# Replacements in a minibinder against a Tse2 toxin domain protein

The target was a bacterial Tse2 ADP-ribosyltransferase toxin domain-containing protein.

Target sequence: MPRLFRAMKEGEGGLPEEGESARTLGIRPGIDVPVNTPEELFRPGQGGLSVSPDDPLNFPMFRRPPEYQGVGKDQVWTITAAELEPDLAYRPDPTSARHGFIEPARPMTLADYQRALARTRGLWRKATPAAAKRRDSNDA

Starting binder sequence: QEEEMSEEDEEQLKEFLKFVRENRKDSGAPDEPDEVYLLFYLLKNGNYKRAKKLYKKHVKENKKDKELVDDLKNIYNYFMKKKKRQ

In silico complex, binder last:
Amino acid sequence: MPRLFRAMKEGEGGLPEEGESARTLGIRPGIDVPVNTPEELFRPGQGGLSVSPDDPLNFPMFRRPPEYQGVGKDQVWTITAAELEPDLAYRPDPTSARHGFIEPARPMTLADYQRALARTRGLWRKATPAAAKRRDSNDA
Amino acid sequence: QEEEMSEEDEEQLKEFLKFVRENRKDSGAPDEPDEVYLLFYLLKNGNYKRAKKLYKKHVKENKKDKELVDDLKNIYNYFMKKKKRQ
Repeated sequence: MPRLFRAMKEGEGGLPEEGESARTLGIRPGIDVPVNTPEELFRPGQGGLSVSPDDPLNFPMFRRPPEYQGVGKDQVWTITAAELEPDLAYRPDPTSARHGFIEPARPMTLADYQRALARTRGLWRKATPAAAKRRDSNDA
Repeated sequence: QEEEMSEEDEEQLKEFLKFVRENRKDSGAPDEPDEVYLLFYLLKNGNYKRAKKLYKKHVKENKKDKELVDDLKNIYNYFMKKKKRQ
């Protein structure tokens, strides 16, 4: 089960901020997913919360902070795919080895999916920079 | 009179957008806006004149989208601070 990474604003209690944006724990209806209203069914394979598997450096440089060789200001958080069960699942993006989705494990309303994401809030941990074998580069 | 982009400038921007879009597939967040990727790569490549112009344009055009404006500002300020260090 892969480790998953996402840069998100830090909210209350030292946990990720909940929201509906690229920088929060939640999705943007009609942008991240093709469904627009809370009552619409949202199904596996229709997108979801963007995460990067395995290595925090797989998450985009403009999102991750300088301690992760990026230019963003948001903390990098991690969760394992196993911790998503039973309501959520990880789906790799077939077009990029550096990207995937936290999606619903079964059809559910968009509102139920957002609540399932919110229920993971306490499971996310602040990532630590992985020791990486990289050439000595002080600036990207 | 405002200075208009030359035909060569427009072609160079087109080619750069193509490069940017190809590189977004490898980034781990391929659905992020072109505005963010374009600004980031212009600044990373040291094209500060064009980056400043596009930054001002995109901030003005997208003023209702506060999170996008914040992202553009963070990217721009990071590279401008780095440039001043030199």

All structures and outcomes described here were computed predictions, and none was measured experimentally.

## Candidate 1: L13V, D31G and E32D

In the binder's loop, E32 lay against target F62 and formed a salt bridge with target R63, while D31 sat near the like-charged target D32. Binder L13, in helix 1, made no lasting contact. Taken together, L13V, D31G and E32D appeared to disfavor predicted binding.

The candidate could not be placed reliably on the target. The shorter aspartate may have reached R63 less easily, although the other replacements could also have contributed. The starting design remained the running best.

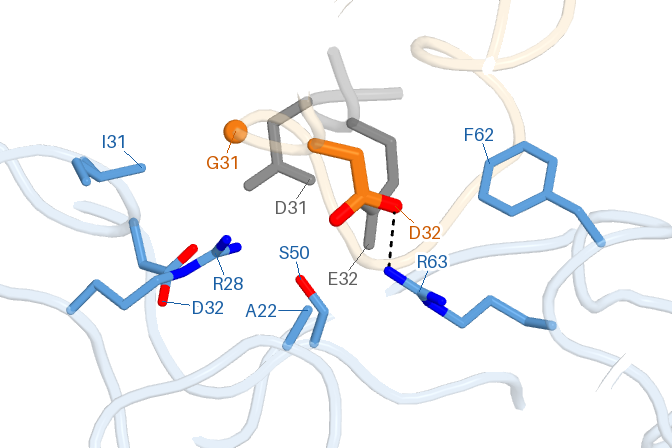
E32D and D31G near target D32, F62 and R63, with old side chains gray, new ones orange and target residues blue. In every panel, a dashed line is a polar contact in that particular model; only those that persist from model to model count as bonds in the text.

## Candidate 2: F40L

Binder F40, in helix 2, rested against target M61. The F40L variant was predicted to lose affinity.

Its bound position was uncertain. Leucine is hydrophobic too, but its branched shape perhaps fitted the methionine less well than a flat ring. F40 stayed.

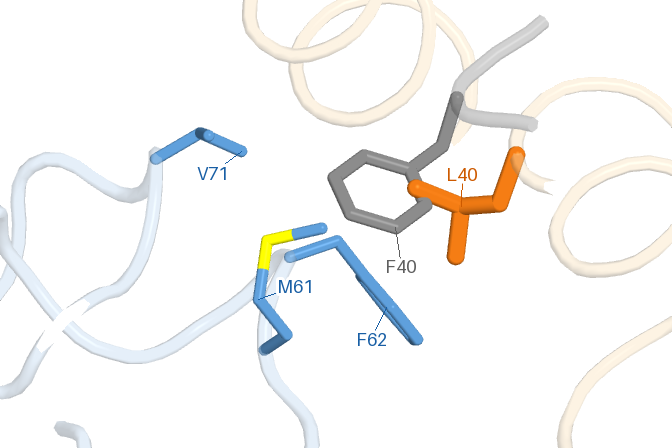
F40L beside target M61, F62 and V71.

## Candidate 3: D70N, D71I and F79H

On binder helix 4, D70 formed salt bridges with target R23 and K73, and D71 with target R23 and R63; F79 had no consistent partner. For D70N, D71I and F79H, the predicted outcome was a large loss of affinity.

No dependable complex emerged, and the set was dropped. Removing two negative charges opposite a basic patch was the likeliest cause.

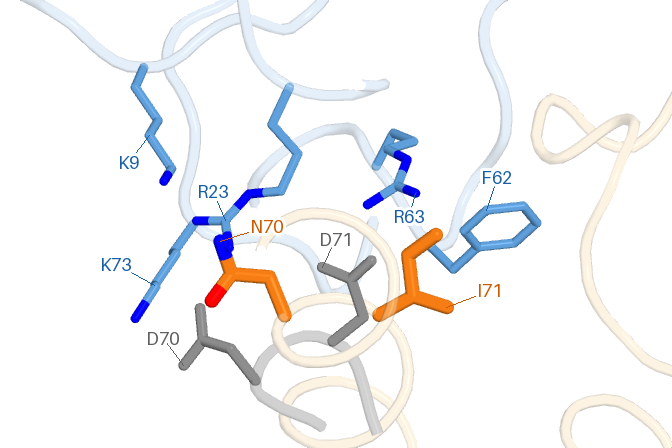
D70N and D71I, overlaid on the earlier pose, with target R23, R63 and K73.

## Candidate 4: G28N

G28, in the binder's loop, grazed target S52, N58, P60, S96, R98 and H99. When G28N was applied, predicted binding went down.

The new contacts could not be assigned. Glycine fits tight spaces and permits unusual backbone angles, so a side chain may have crowded or reshaped the loop. G28 was retained.

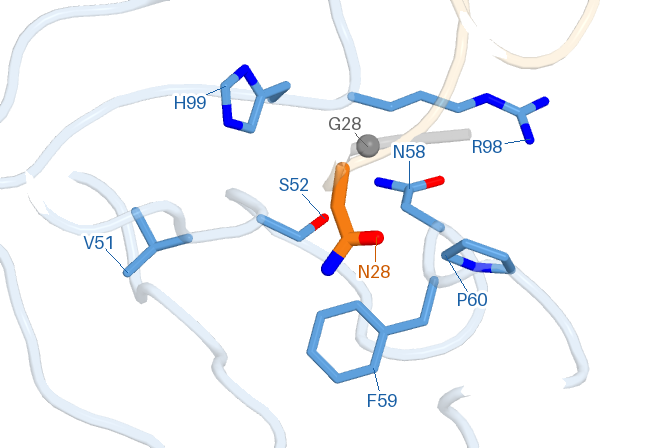
G28N among target S52, N58, P60, R98 and H99.

## Candidate 5: V36L

V36, on binder helix 2, touched target F62. Taken on its own, V36L appeared to favor predicted binding strongly.

L36 met the same ring, and contacts appeared elsewhere: binder G28 formed a backbone-to-backbone hydrogen bond with target N58, binder D31 hydrogen-bonded to target S50, and binder Y37 reached target P60. One extra carbon probably filled the space beside F62 better and let the loop settle. This candidate became the running best.

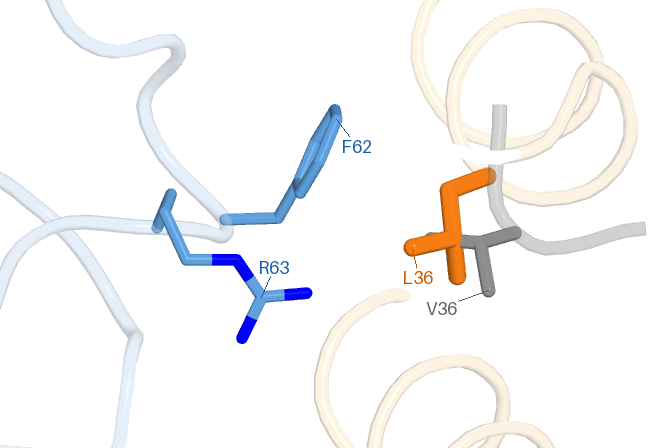
V36L next to target F62 and R63.

## Candidate 6: Y37F

Binder Y37, also on helix 2, lay against target P60 and F62. The Y37F variant was expected to lose considerable affinity.

F37 kept the F62 contact but lost P60. Without the hydroxyl, the ring may have sat differently in these surroundings, though no hydrogen bond to the target accounted for so large an effect. The running best was unchanged.

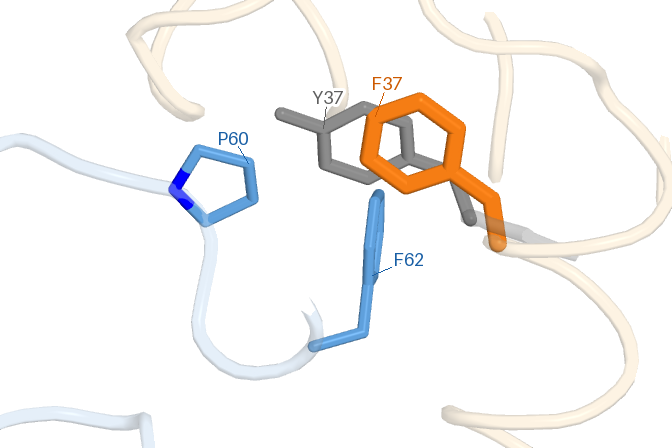
Y37F with target P60 and F62.

## Candidate 7: G28W, L36D and N74W

Binder G28 bonded to the backbone of target N58, L36 covered target F62, and N74 in helix 4 hydrogen-bonded to the backbone of target V71. The prediction for G28W, L36D and N74W was a steep loss of affinity.

The candidate found no convincing placement and was discarded. Either bulky tryptophan could have clashed, and aspartate put a charge where hydrophobic packing had been.

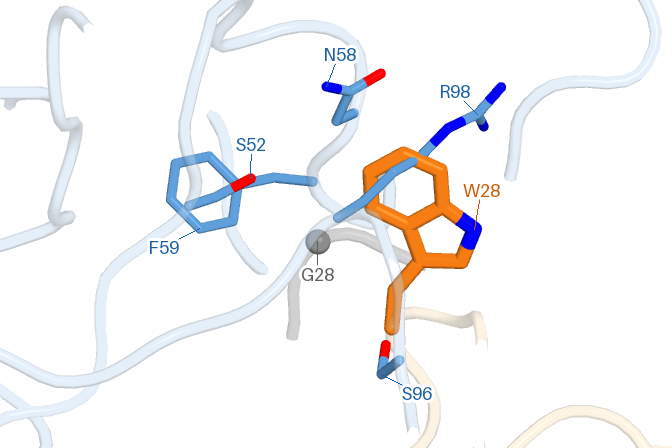
G28W, superimposed on the earlier pose, near target S52, N58 and R98.

## Candidate 8: E32L

Binder E32 both touched target F62 and paired with target R63. With E32L applied, modelled binding fell sharply.

No trustworthy pose was obtained. Leucine could offer the ring a nonpolar surface but could not pair with arginine, suggesting that the charge mattered. E32 stayed.

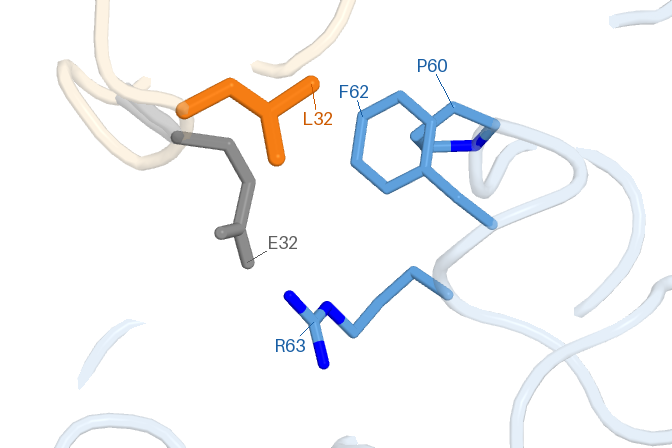
E32L, laid onto the earlier pose, beside target P60, F62 and R63.

## Candidate 9: D31T, L36A and Y78R

Binder D31 hydrogen-bonded to target S50, L36 contacted target F62, and Y78 in helix 4 leaned on target M61 and V71. As a group, D31T, L36A and Y78R appeared to disfavor predicted binding heavily.

The bound arrangement was unresolved, and none was kept. Alanine plausibly left a gap beside F62, while arginine brought a charge to a nonpolar patch.

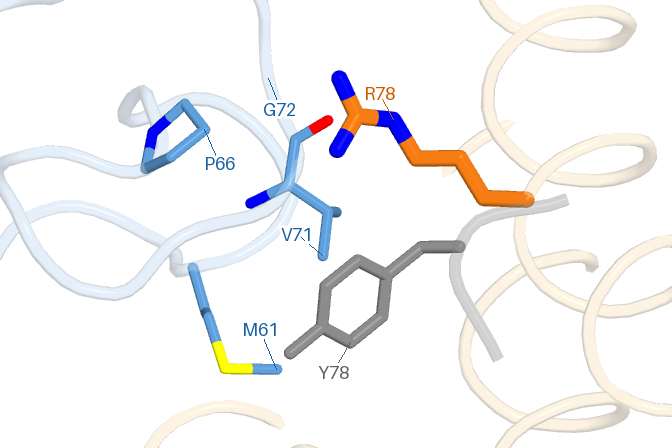
Y78R near target M61, P66 and V71.

## Candidate 10: E32M

This replacement again concerned the binder's loop glutamate, the partner of target F62 and R63. The E32M variant was predicted to lose affinity.

M32 lay against target A22, F62 and R63, but its salt bridge was gone, as was the one from binder D71 to R63. Flexible methionine seemed easier to accommodate than leucine, yet packing apparently could not replace charge pairing. E32 was kept.

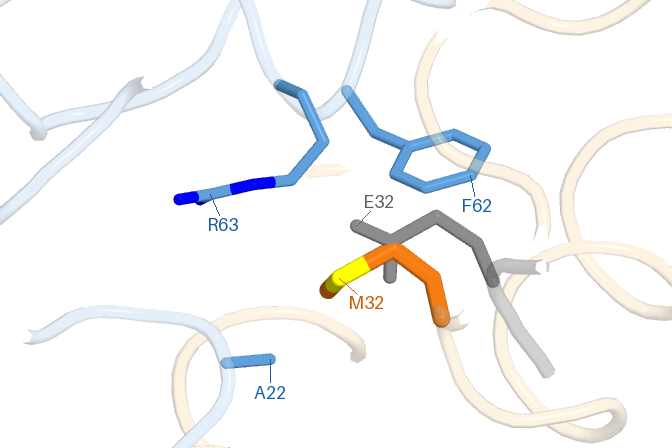
E32M among target A22, F62 and R63.

## Candidate 11: G28Q, D31G and K44Y

Binder G28 and D31 hydrogen-bonded to target N58 and S50 respectively, while K44 in helix 2 only brushed target D139. For G28Q, D31G and K44Y, the computed outcome was a large loss of affinity.

Q28 touched target P60, the G31 backbone bonded to target R28, and Y44 met target M61. Binder F40 and F79 also reached target V71. These additions perhaps failed to repay the two lost loop hydrogen bonds, and the candidate was set aside.

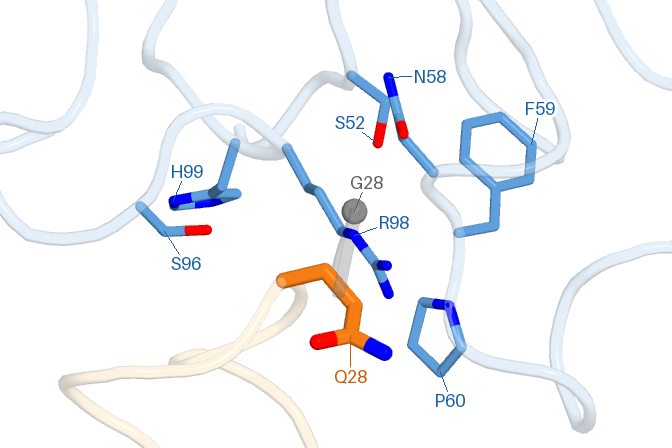
G28Q near target N58, P60, S96 and R98.

## Candidate 12: K25H, S27Q and E67R

Binder K25 in helix 1 bonded through its backbone to target S96, and loop residue S27 skimmed target N58, P60, S96 and R98. E67 in helix 4 formed a salt bridge with target K9, hydrogen-bonded to target S21 and touched target R23. With K25H, S27Q and E67R, predicted binding dropped steeply.

The complex was too uncertain to interpret, and none was adopted. Repulsion of R67 by K9 and R23 was one plausible contributor.

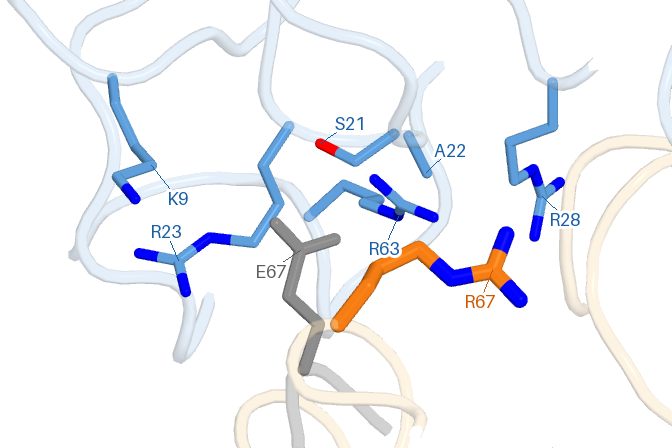
E67R beside target K9, S21 and R23.

## Candidate 13: A29M, Y37F and F40Q

Binder A29 in the loop touched target F59 and P60. On helix 2, Y37 contacted target P60 and F62, and F40 contacted target M61 and F62. Together, A29M, Y37F and F40Q appeared to favor predicted binding.

M29 kept alanine's contacts and extended to target S50 and V51. F37 held both P60 and F62, while Q40 preserved the packing and added a hydrogen bond to the M61 backbone. Binder K44 also reached M61, although D31 lost its S50 bond and approached the like-charged target D93.

Since Y37F alone had been unfavorable, the other replacements probably outweighed its cost or changed its setting, but neither was isolated. All three entered the new running best.

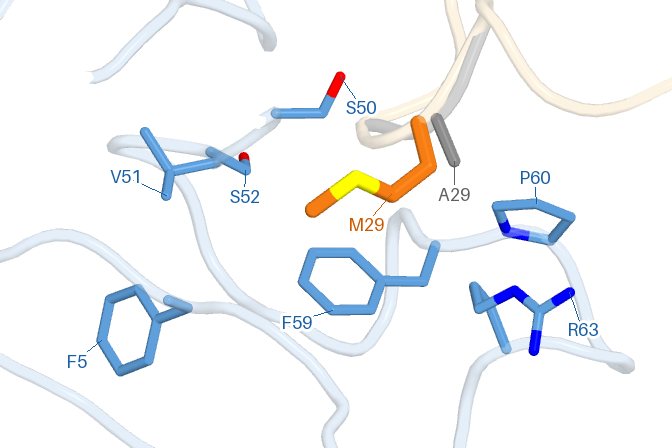
A29M with target S50, V51, F59 and P60.

## Candidate 14: F37V, D70E and D71E

Binder F37 covered target P60 and F62, D70 paired with target R23 and K73, and D71 with target R23 and R63. The variant carrying F37V, D70E and D71E was expected to lose much affinity.

V37 scarcely reached F62, E70 lost R23, and E71 kept its bridges but neared the acidic target D74. The backbone bonds from binder K25 and G28 also vanished. Both the missing ring and the longer acids may have contributed, and the set was rejected.

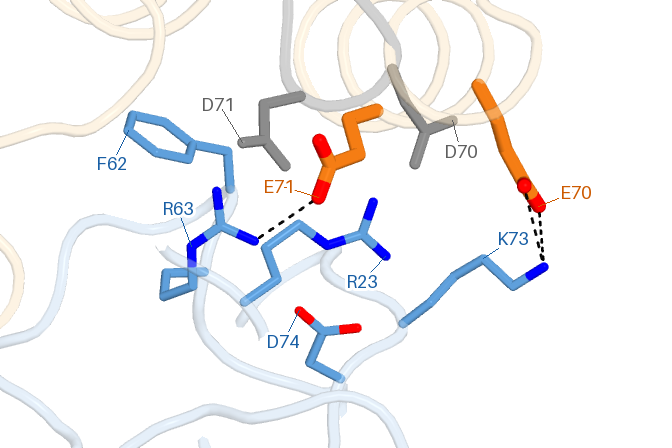
D70E and D71E near target R23, R63, K73 and D74.

## Candidate 15: K25V, L36M and Q40L

The backbone of binder K25 bonded to target S96, L36 touched target F62, and Q40 bonded to the target M61 backbone. When K25V, L36M and Q40L were applied, computed binding went far down.

Most contacts survived, and binder S27 gained one with target P60, but L40 could not make glutamine's hydrogen bond. That loss may have mattered, as may valine's lower helix preference; the contacts alone hardly explained the size of the drop. The running best stood.

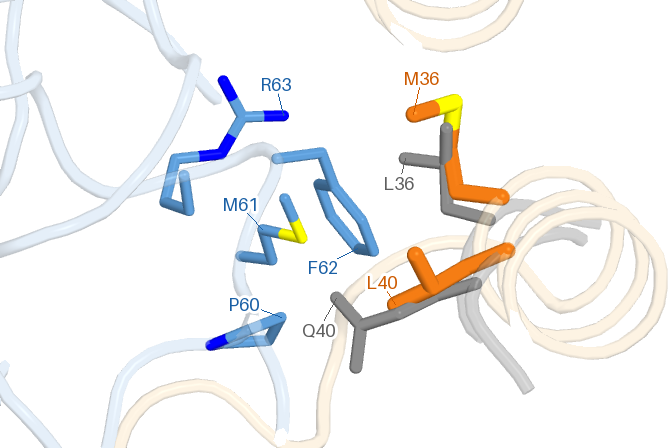
Q40L and L36M beside target P60, M61 and F62.

## Candidate 16: E32R, L36W and Y78F

Binder E32 paired with target R63, L36 lay on target F62, and Y78 touched target M61 and V71. In combination, E32R, L36W and Y78F appeared to disfavor predicted binding strongly.

No credible pose remained, and the candidate was dropped. Arginine probably repelled R63, and tryptophan may have overfilled the space beside F62.

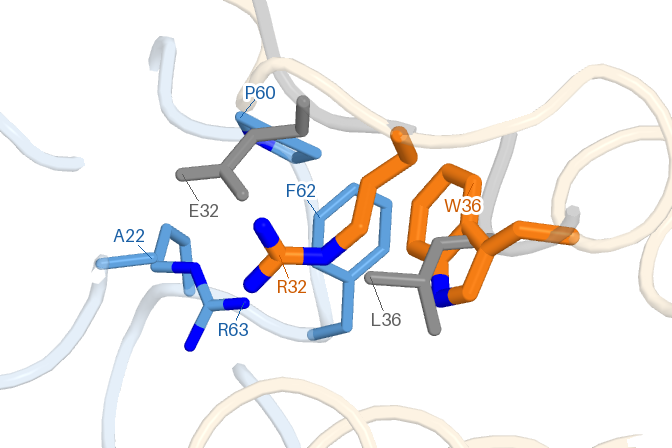
E32R and L36W, overlaid on the earlier pose, with target F62 and R63.

## Candidate 17: K25G

Binder K25 engaged target S96 through a backbone hydrogen bond. The K25G variant was predicted to lose a great deal of affinity.

G25 kept that bond, so the contacts did not explain the result. Glycine may have loosened helix 1 where it led into the loop. K25 stayed.

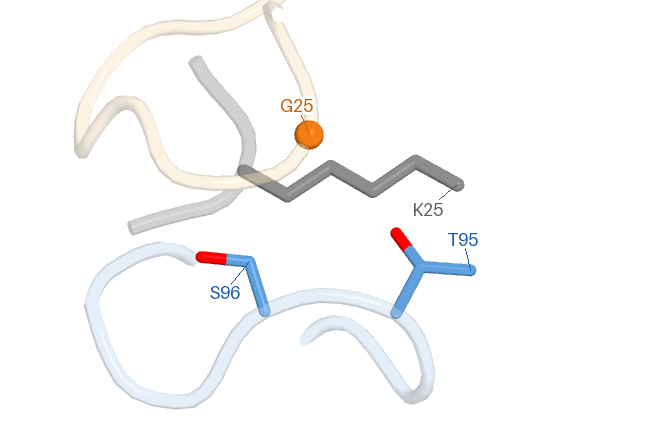
K25G near target T95 and S96.

## Candidate 18: D71K

Binder D71 bridged target R23 and R63. For D71K, the predicted outcome was a large loss of affinity.

The binder no longer had a well-defined position, most likely because lysine faced two positive arginines. The replacement was not kept.

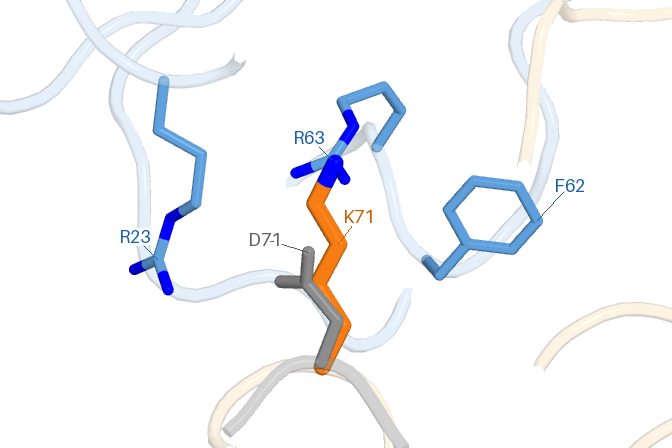
D71K, superimposed on the earlier pose, beside target R23, F62 and R63.

## The final design: A29M, V36L, Y37F and F40Q

Candidate 13 was the best overall, with a confidently modelled interface and far better predicted binding than the starting design.

Final binder sequence: QEEEMSEEDEEQLKEFLKFVRENRKDSGMPDEPDELFLLQYLLKNGNYKRAKKLYKKHVKENKKDKELVDDLKNIYNYFMKKKKRQ

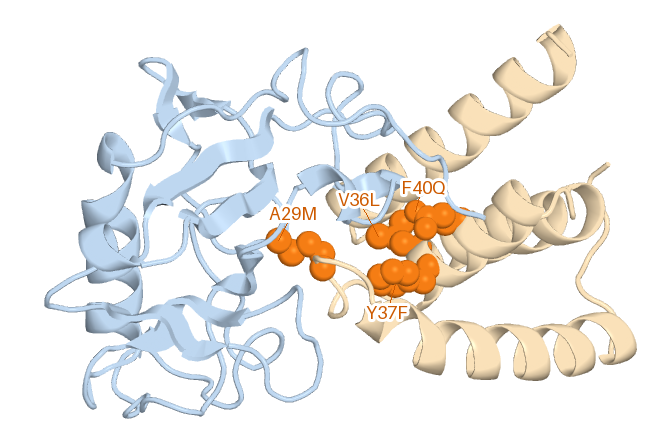
The whole final complex, with the target pale blue, the binder pale orange and side chains that differ from the start as orange spheres.

## What this target wanted from a binder

The predictions favored close packing around target P60, M61 and F62. Leucine at binder position 36 gave the only gain traced to a single replacement. An aromatic residue suited position 37, with phenylalanine succeeding only alongside M29 and Q40. That combination supplied a long hydrophobic side chain at 29 and one able to pack and hydrogen-bond at 40, where both leucine candidates lost ground. Binder I75, Y78 and F79 completed the nonpolar face against target M61, F62 and V71.

They also favored acids at binder positions 32, 67, 70 and 71, opposite target K9, R23, R63 and K73, with the clearest evidence for E32 and D71. Around the loop, they preferred keeping K25 and G28, whose backbones bonded to the target.

The changes to avoid, by these predictions, were neutralizing or reversing those acids, giving position 28 a side chain and putting glycine at 25. Extra contacts were no assurance of improvement when they came at the expense of salt bridges or backbone hydrogen bonds.